# Substitutions in a minibinder against a Halobacteriaceae protein

The target is an acetylserotonin O-methyltransferase dimerisation domain-containing protein from Halobacteriaceae.

Target sequence: MRYKPVPPAPDSPDVVSRARDSLPESVDPDVDCCARVMDAVGVDRGTAADWLVFLAALGLLDERDGTYAQSAAAVERGALADAFVERVYGARELVDVLDDDPRTVEDIASRASVLRDAERVARLLAWCQLLGLAERADGGYRVANERR

Starting binder sequence: SEFFEKFSPDELKELEEDFGISEESVEESVEAGDEEELEDFGQMMNLFLLRNGLNKFFKEAKEFFEELIEKAEEVNQ

Computed backbone of the complex, before any changes:
């Protein structure tokens, strides 16, 4: 595994807020940050670690020496979508493949050659849908109506 | 290296199989002057430590990889 993982997209954007809000407002080396996310999101430790790294990449958490705290950034869908496209490996390329034609995950994975991992593509597309960058159509994905 | 002695055999197996990190792969990267690979190893080490509840080693791991990156920079000069 040679690039930062993306956790499975949650059912609701409220989960993002819950995960971020479970962490302290300033770095505290005595806090088990994975345990906080495990409780808040209902995931195992490995997935909680993925959440921490992902939220930090989105600018929602500050990291110091393996401990995490809330950043000053607001949990706001549009800002998260922008951060996702700019900071998550392969996200911009994936979004650039999307157009008005619904396409399967497999088709999108073949077109977004930098990713070469259908499982990661599926996870990124689920996040795109949650963040308003993509929508489901005809068993696949296309660019979101609000972006057309 | 003394750094890798901190981990159990099962942890060392996980590091190599899941994260691509071993004493041998790290030494090869330093000898090749591959600074980008060493930075990638550092990021993967951090994820391994988080996943295993080994956060107490974060600072030492950071210092370990920073020193190796400096050595790799010398190879490139």
């Amino acid at each position: 595994m040679r690039y930062k993982p993306v956790p499975p997209a949650p059912d609701s954007p409220d989960v993002v807020s819950r995960a971020r809000d479970s962490l302290p407002e300033s770095v505290d080396p005595d806090v088990d940050c994975c345990a906080r996310v495990m409780d808040a999101v209902g995931v195992d430790r490995g997935t909680a670690a993925d959440w921490l790294v992902f939220l930090a990449a989105l600018g929602l958490l500050d990291e110091r020496d393996g401990t995490y705290a809330q950043s000053a950034a607001a949990v706001e869908r549009g800002a998260l979508a922008d951060a996702f496209v700019e900071r998550v490996y392969g996200a911009r390329e994936l979004v650039d493949v999307l157009d008005d034609d619904p396409r399967t995950v497999e088709d999108i994975a073949s077109r977004a050659s930098v990713l070469r991992d259908a499982e990661r593509v599926a996870r990124l597309l689920a996040w795109c849908q949650l963040l308003g960058l993509a929508e489901r159509a005809d068993g696949g994905y296309r660019v979101a109506n609000e972006r057309r | 290296s003394e750094f890798f002695e901190k981990f159990s055999p099962d942890e060392l197996k996980e590091l190599e199989e899941d994260f691509g990190i071993s004493e041998e792969s790290v030494e090869e990267s330093v000898e090749a002057g591959d600074e980008e690979e060493l930075e990638d190893f550092g990021q993967m080490m951090n994820l391994f430590l988080l996943r295993n509840g080994l956060n107490k080693f974060f600072k030492e791991a950071k210092e370990f990889f920073e020193e190796l990156i400096e050595k790799a920079e010398e190879v490139n000069q």

Every structure and every change in binding described here is a computed prediction, not a measurement.

## Candidate 1: L47Q

L47, in binder helix 4, rests against target P5 and A49. With glutamine there, the candidate comes out behind the starting design in the prediction. No reliable pose emerges, but a long polar side chain may suit these nonpolar neighbours poorly.

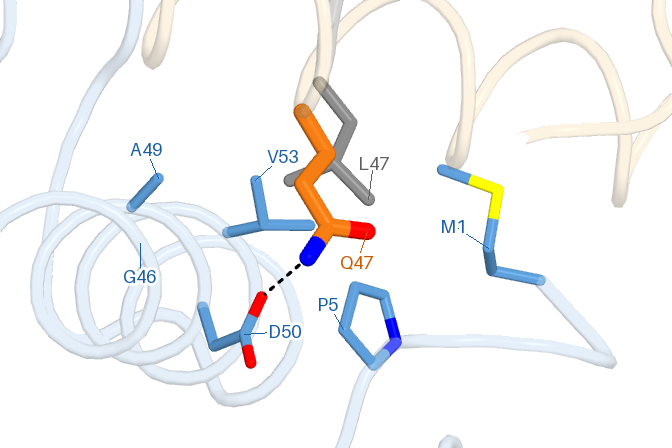
L47Q, with the old side chain gray, the new one orange, and target residues including P5, A49 and D50 blue. Throughout, dashed lines are the polar contacts of just the one model drawn; a bond that most other predictions lack is treated as absent in the text.

## Candidate 2: F58I

In binder helix 5, F58 lies against the target loop at D65 and G66. Isoleucine leaves predicted binding about level, so the starting design remains the current lead. I58 keeps both contacts, which may be enough here, while binder K59 reaches target D65 and binder K62 pairs with target E63.

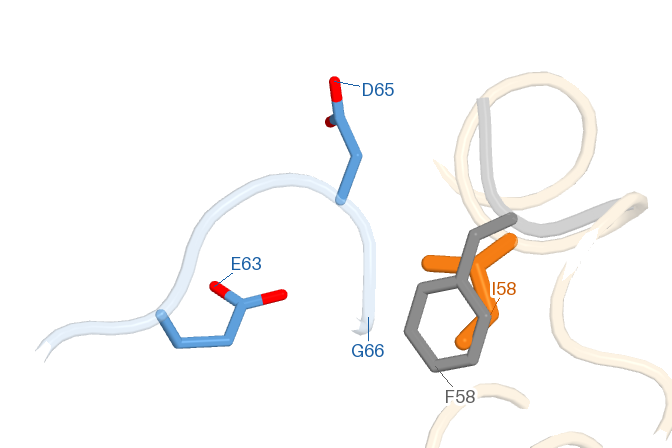
F58I beside target E63, D65 and G66.

## Candidate 3: E37Q

E37, in binder helix 4, forms a salt bridge with target R2. Its neutral counterpart ties with the current lead in the prediction and is not kept. Q37 finds no lasting partner, while binder L50 picks up target L52. The bridge appears dispensable.

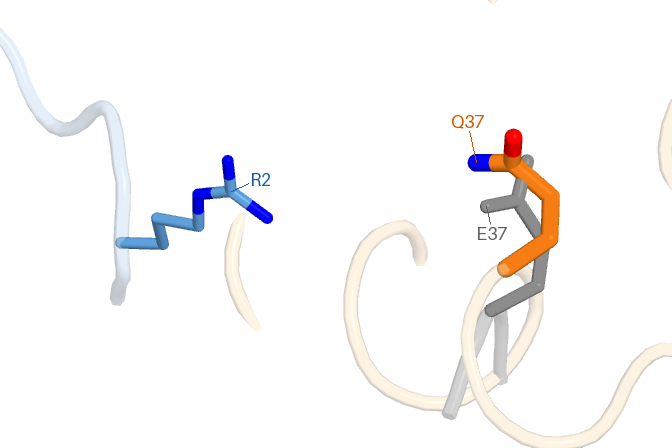
E37Q beside target R2.

## Candidate 4: D18W+F58Y

D18, in binder helix 2, grazes target M1, and binder F58 covers target D65 and G66. The pair comes out behind in the prediction. Both side chains grow, but without a trustworthy pose or separate tests on this design, neither can be blamed.

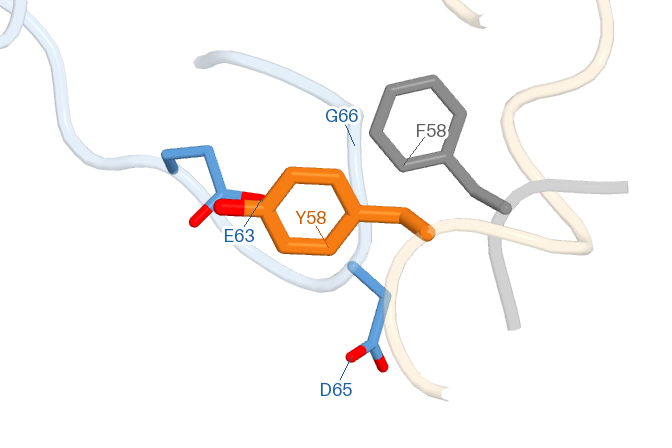
F58Y near target E63, D65 and G66.

## Candidate 5: E36D+N55Q

Binder E36, in helix 4, has no stable target partner, while N55, in helix 5, hydrogen-bonds to the backbone of target G66. The prediction is essentially unchanged, and the current lead stays. D36 remains unengaged, and the longer Q55 trades the hydrogen bond for glancing contacts with target D32, C34, R45, D65 and G66.

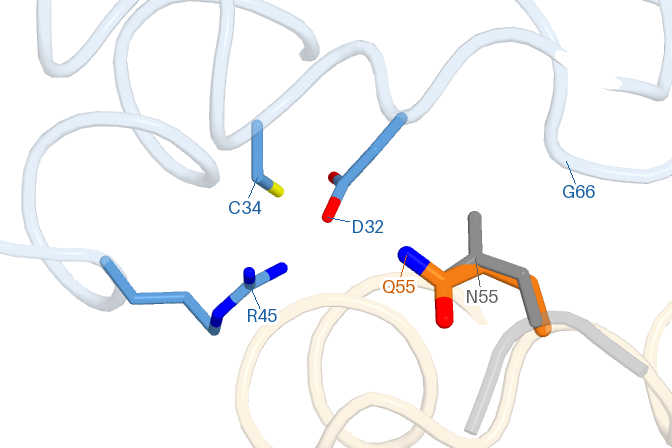
N55Q among target D32, C34, R45 and G66.

## Candidate 6: L50I+F58M

L50, in binder helix 4, nestles against target C34, A49 and Y68, and binder F58 meets target D65 and G66. This candidate falls far behind in the prediction and cannot be placed reliably. Isoleucine branches closer to the backbone than leucine and may fit the nonpolar patch badly, though losing the ring at 58 could also matter.

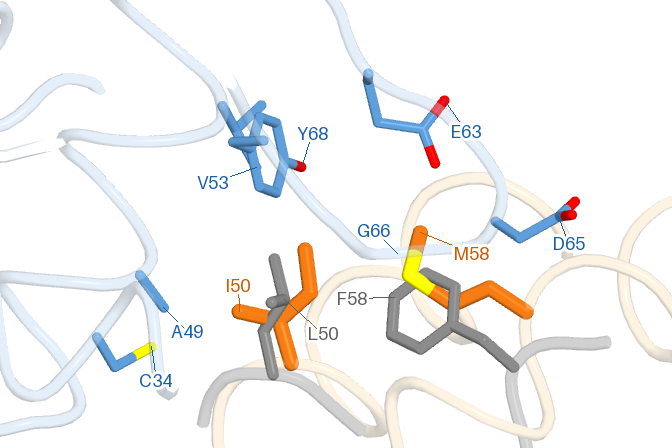
L50I+F58M with target residues including C34, A49, D65, G66 and Y68.

## Candidate 7: D40F

D40, in binder helix 4, only brushes target R2. Phenylalanine comes out ahead in the prediction, making this the current lead. The ring lies against target M1, R2 and Y3, and probably buries surface at the target's N-terminus that a short, charged aspartate cannot. The gain comes even though binder N55 loses its hydrogen bond to target G66.

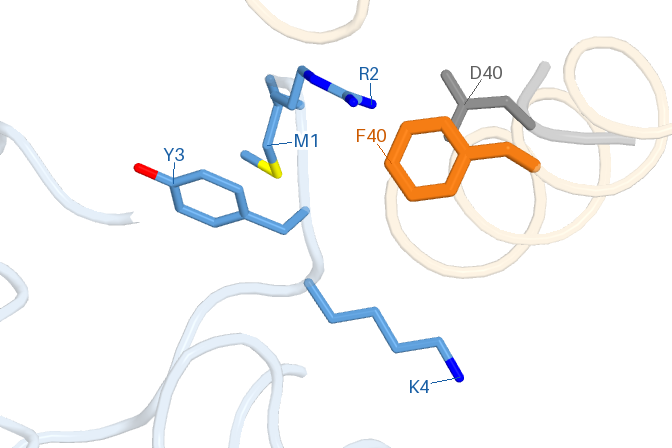
D40F beside target M1, R2, Y3 and K4.

## Candidate 8: K13R+L47S

K13, in binder helix 2, makes no lasting target contact, and binder L47 touches target P5 and A49. The prediction puts the pair far ahead, and both substitutions join D40F in the current lead.

R13 stays unengaged, but S47 hydrogen-bonds to target D50 and the binder repositions. Binder F40 exchanges target R2 for P5 and Y89, and binder E36 also reaches Y89. Binder Q43 lets go of target K4, and binder K62 of target D65. A small hydroxyl-bearing side chain plausibly lets helix 4 settle better, although neither substitution is tested alone.

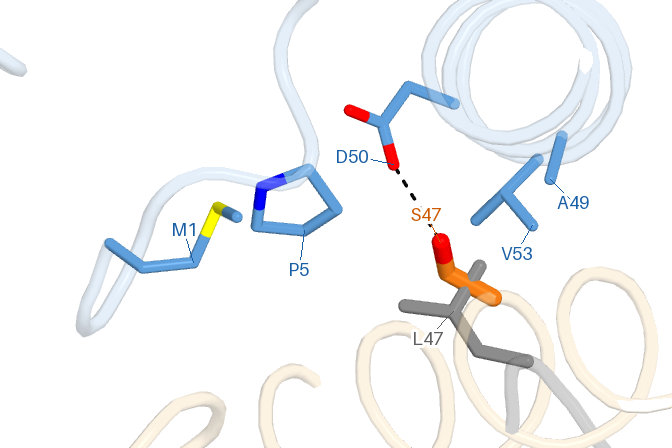
L47S near target M1, P5, A49, D50 and V53.

## Candidate 9: S47Y

Binder S47 offers its hydroxyl to target D50. Tyrosine comes out far behind in the prediction. It still bonds to D50 and adds target P5, A49 and V53, but the binder moves and its F40 loses target P5 and Y89. The bulky ring probably prevents the seating that serine allows, so extra local contacts need not help.

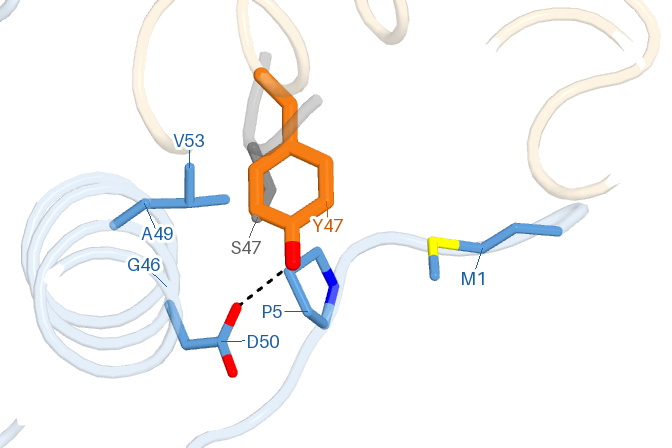
S47Y with target residues including P5, A49, D50 and V53.

## Candidate 10: F41E

F41, in binder helix 4, has no persistent contact with the target. Glutamate drops the candidate far behind in the prediction, and its pose is uncertain. Interface contacts do not explain this. The ring may support the binder's own fold, which a charge could disturb.

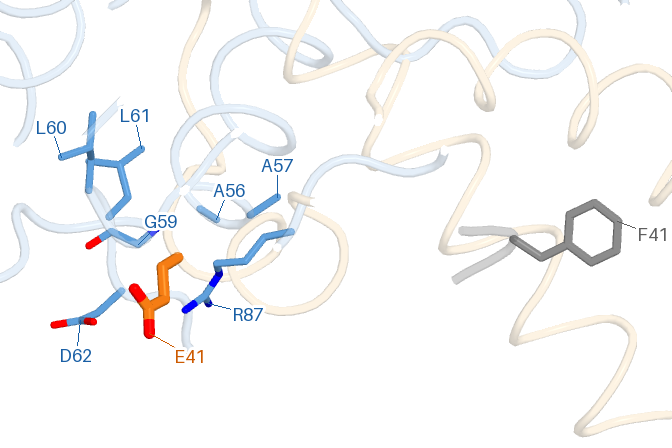
F41E laid onto the earlier design's pose, near target residues including A56, L60 and R87.

## Candidate 11: E35V

Binder E35, also in helix 4, lacks a steady target partner. Valine comes out ahead in the prediction and is carried forward.

V35 has no steady partner either, but the binder settles differently. Its E39 meets target M1, and its Q43 touches target Y3 and hydrogen-bonds to the backbone of target R2. Binder E36 leaves target Y89, and binder F40 leaves target P5 and R120. The benefit seems indirect, and the contacts do not reveal why valine causes the move.

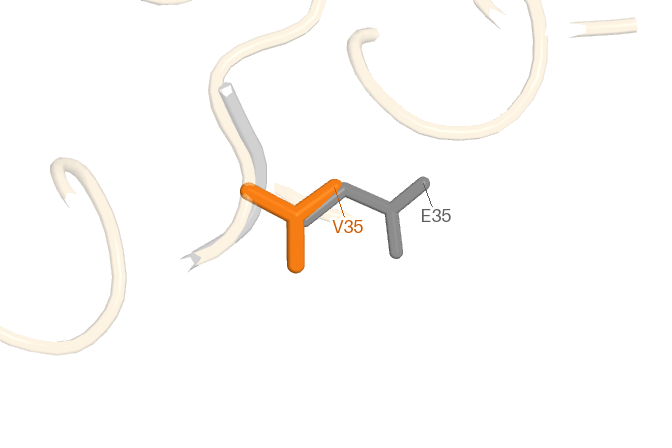
E35V, with the old binder laid onto the new pose and no target residue close enough to draw.

## Candidate 12: L50M

Binder L50 now sits against target A49, L52 and Y68. Methionine lands far behind the current lead in the prediction. It keeps those neighbours and adds target C34, so lost contacts are not the explanation. Its more flexible chain may cost more to hold still, or fill the space less snugly.

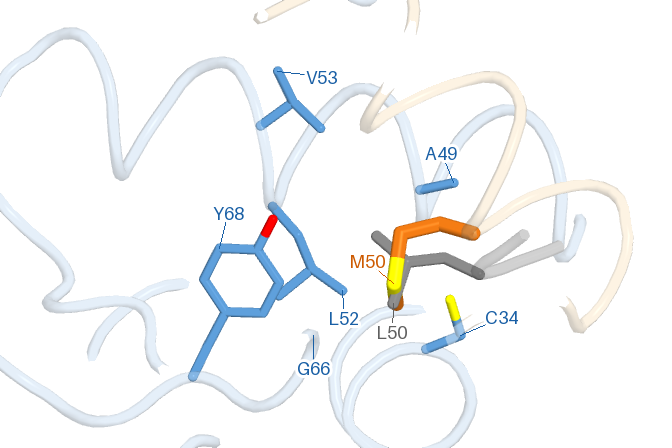
L50M with target residues including C34, A49, L52 and Y68.

## Candidate 13: N55Q

In the current lead, binder N55 again hydrogen-bonds to the backbone of target G66. Glutamine comes out behind in the prediction. Q55 touches G66 without the bond. Binder D18 and F19 engage target Y3, while binder E39 and Q43 lose contacts with target M1 through Y3. The longer amide was tolerated earlier alongside E36D, so its cost probably depends on the surrounding design.

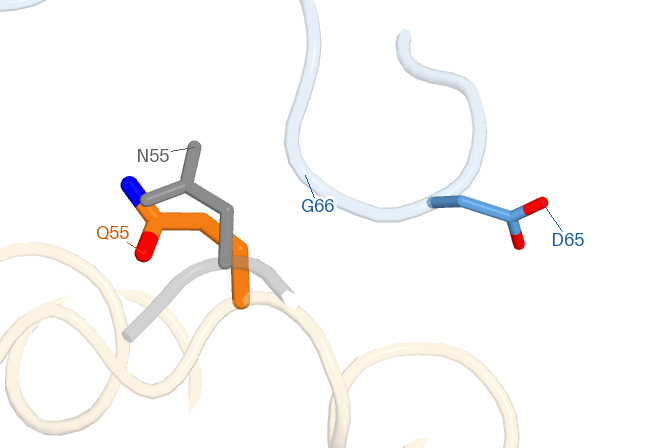
N55Q beside target D65 and G66.

## Candidate 14: F58L

Binder F58 now spans target E63, D65 and G66. With leucine, the candidate trails far behind in the prediction. Only the G66 contact survives. Isoleucine, tolerated in the starting design, also held D65, which suggests that coverage of this loop matters more than aromaticity itself.

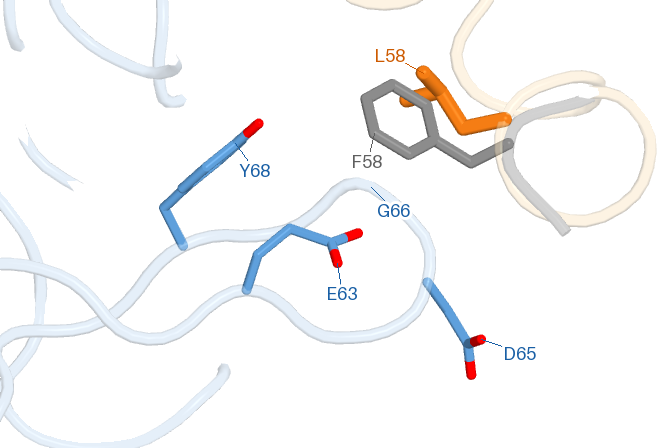
F58L near target E63, D65, G66 and Y68.

## Candidate 15: E39Y

E39, in binder helix 4, leans on target M1. The prediction places tyrosine far behind. Y39 finds no stable partner and the binder shifts. Its M44 gains target Y3, but its F40 loses target K4 and its Q43 loses target R2 and Y3. The ring seems incompatible with the current lead's arrangement along the target's N-terminus.

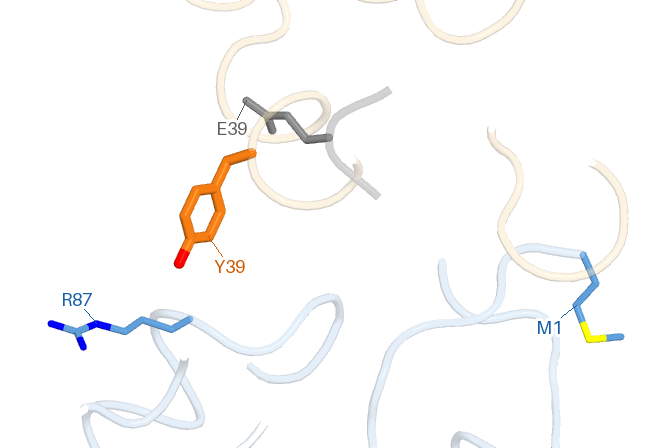
E39Y near target M1 and R87.

## Candidate 16: L50A+N55K

Binder L50 contacts target A49, L52 and Y68, and binder N55 bonds to the backbone of target G66. Together these substitutions come out far behind in the prediction, with no dependable pose. Alanine probably leaves a gap, and lysine may be too long for the hydrogen bond, but their effects cannot be separated.

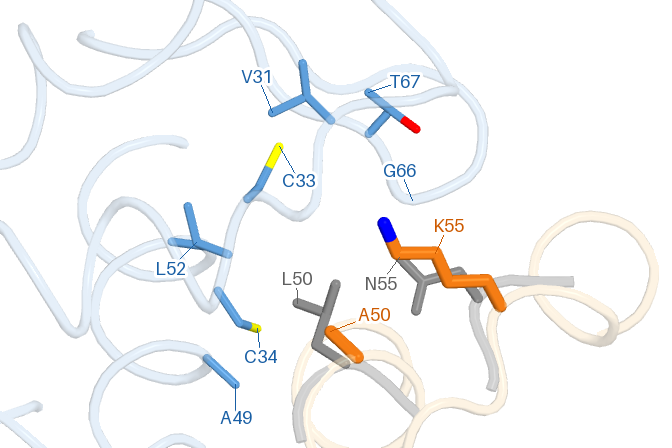
L50A+N55K with target residues including C34, A49, L52 and G66.

## Candidate 17: F58Y

Binder F58, lying across target E63, D65 and G66, now becomes tyrosine with no accompanying change. The candidate finishes far behind in the prediction. Y58 keeps D65 and G66 and hydrogen-bonds to E63, so the contacts offer no clear explanation. Stripping water from the hydroxyl and carboxylate may cost more than their bond returns.

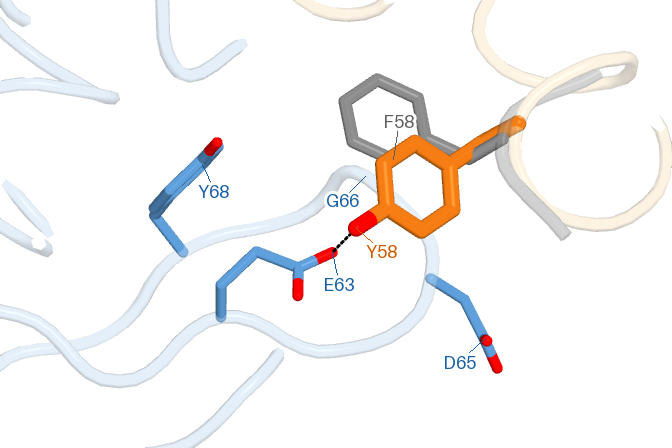
F58Y beside target E63, D65, G66 and Y68.

## Candidate 18: E36H

In the current lead, binder E36 forms a salt bridge with target R2. Histidine comes out far behind in the prediction. H36 meets target Y89 instead, and the binder moves. Its F40 gains target P5 and its M44 gains Y3 and P5, while its E39 and Q43 lose contacts with target M1 through Y3. The negative charge, which the earlier E36D preserved, may help anchor this pose.

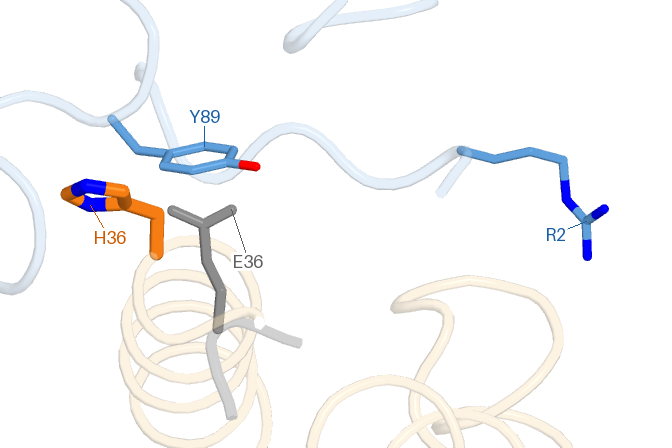
E36H near target R2 and Y89.

## Candidate 19: N55Y

Binder N55, hydrogen-bonded to the backbone of target G66, becomes tyrosine. This candidate falls behind in the prediction. Y55 touches G66 without bonding, and the binder shifts. Its D18 and F19 reach target Y3, while its E39, F40 and Q43 lose target M1, K4 and R2, respectively. As with glutamine, a larger side chain seems to unsettle this pose.

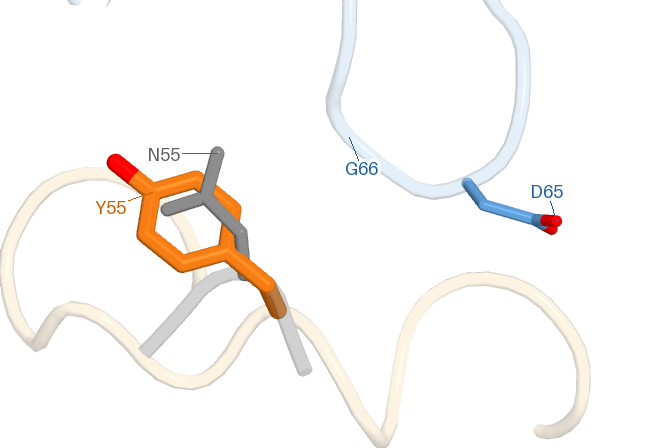
N55Y beside target D65 and G66.

## The final design: K13R+E35V+D40F+L47S

Candidate 11 is the best overall. It comes out far ahead of the starting design in the prediction, with a confidently modelled interface.

Final binder sequence: SEFFEKFSPDELRELEEDFGISEESVEESVEAGDVEELEFFGQMMNSFLLRNGLNKFFKEAKEFFEELIEKAEEVNQ

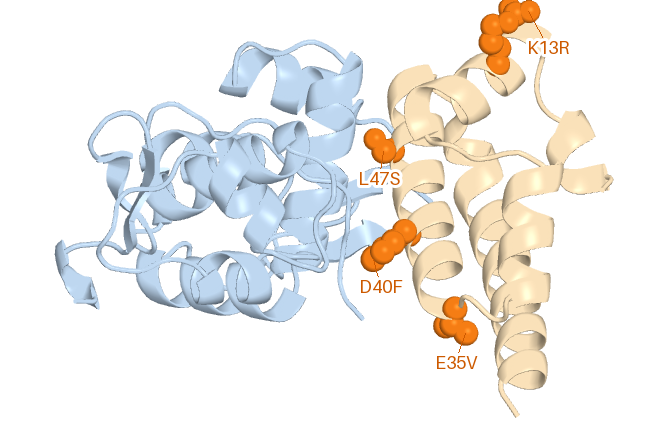
The whole final complex, with the target pale blue, the binder pale orange and side chains that differ from the start as orange spheres.

## What this target wants from a binder

The predictions favor a binder whose helix 4 follows the target's N-terminus. Acidic E36 pairs with target R2, E39 rests on target M1, and aromatic F40 contacts target K4 and Y89. The amide of binder Q43 bonds to the backbone of target R2 and K4 while lying against Y3 and P5.

Further along the binder, they favor a small hydrogen-bonding serine at 47 facing target D50, and leucine at 50 against target A49, L52 and Y68, with binder R51 beside target G46. In helix 5, the short amide of N55 suits the backbone of target G66, and the plain ring of F58 covers target E63, D65 and G66. Away from direct contact, they favor valine at binder position 35 and phenylalanine at 41, while the contribution of R13 is unresolved.

In this arrangement, the predictions argue against bulk at binder positions 39, 47 and 55, losing the charge at 36, adding one at 41, and even conservative-looking replacements of L50 or F58. They favor a new contact only when the rest of the interface still fits.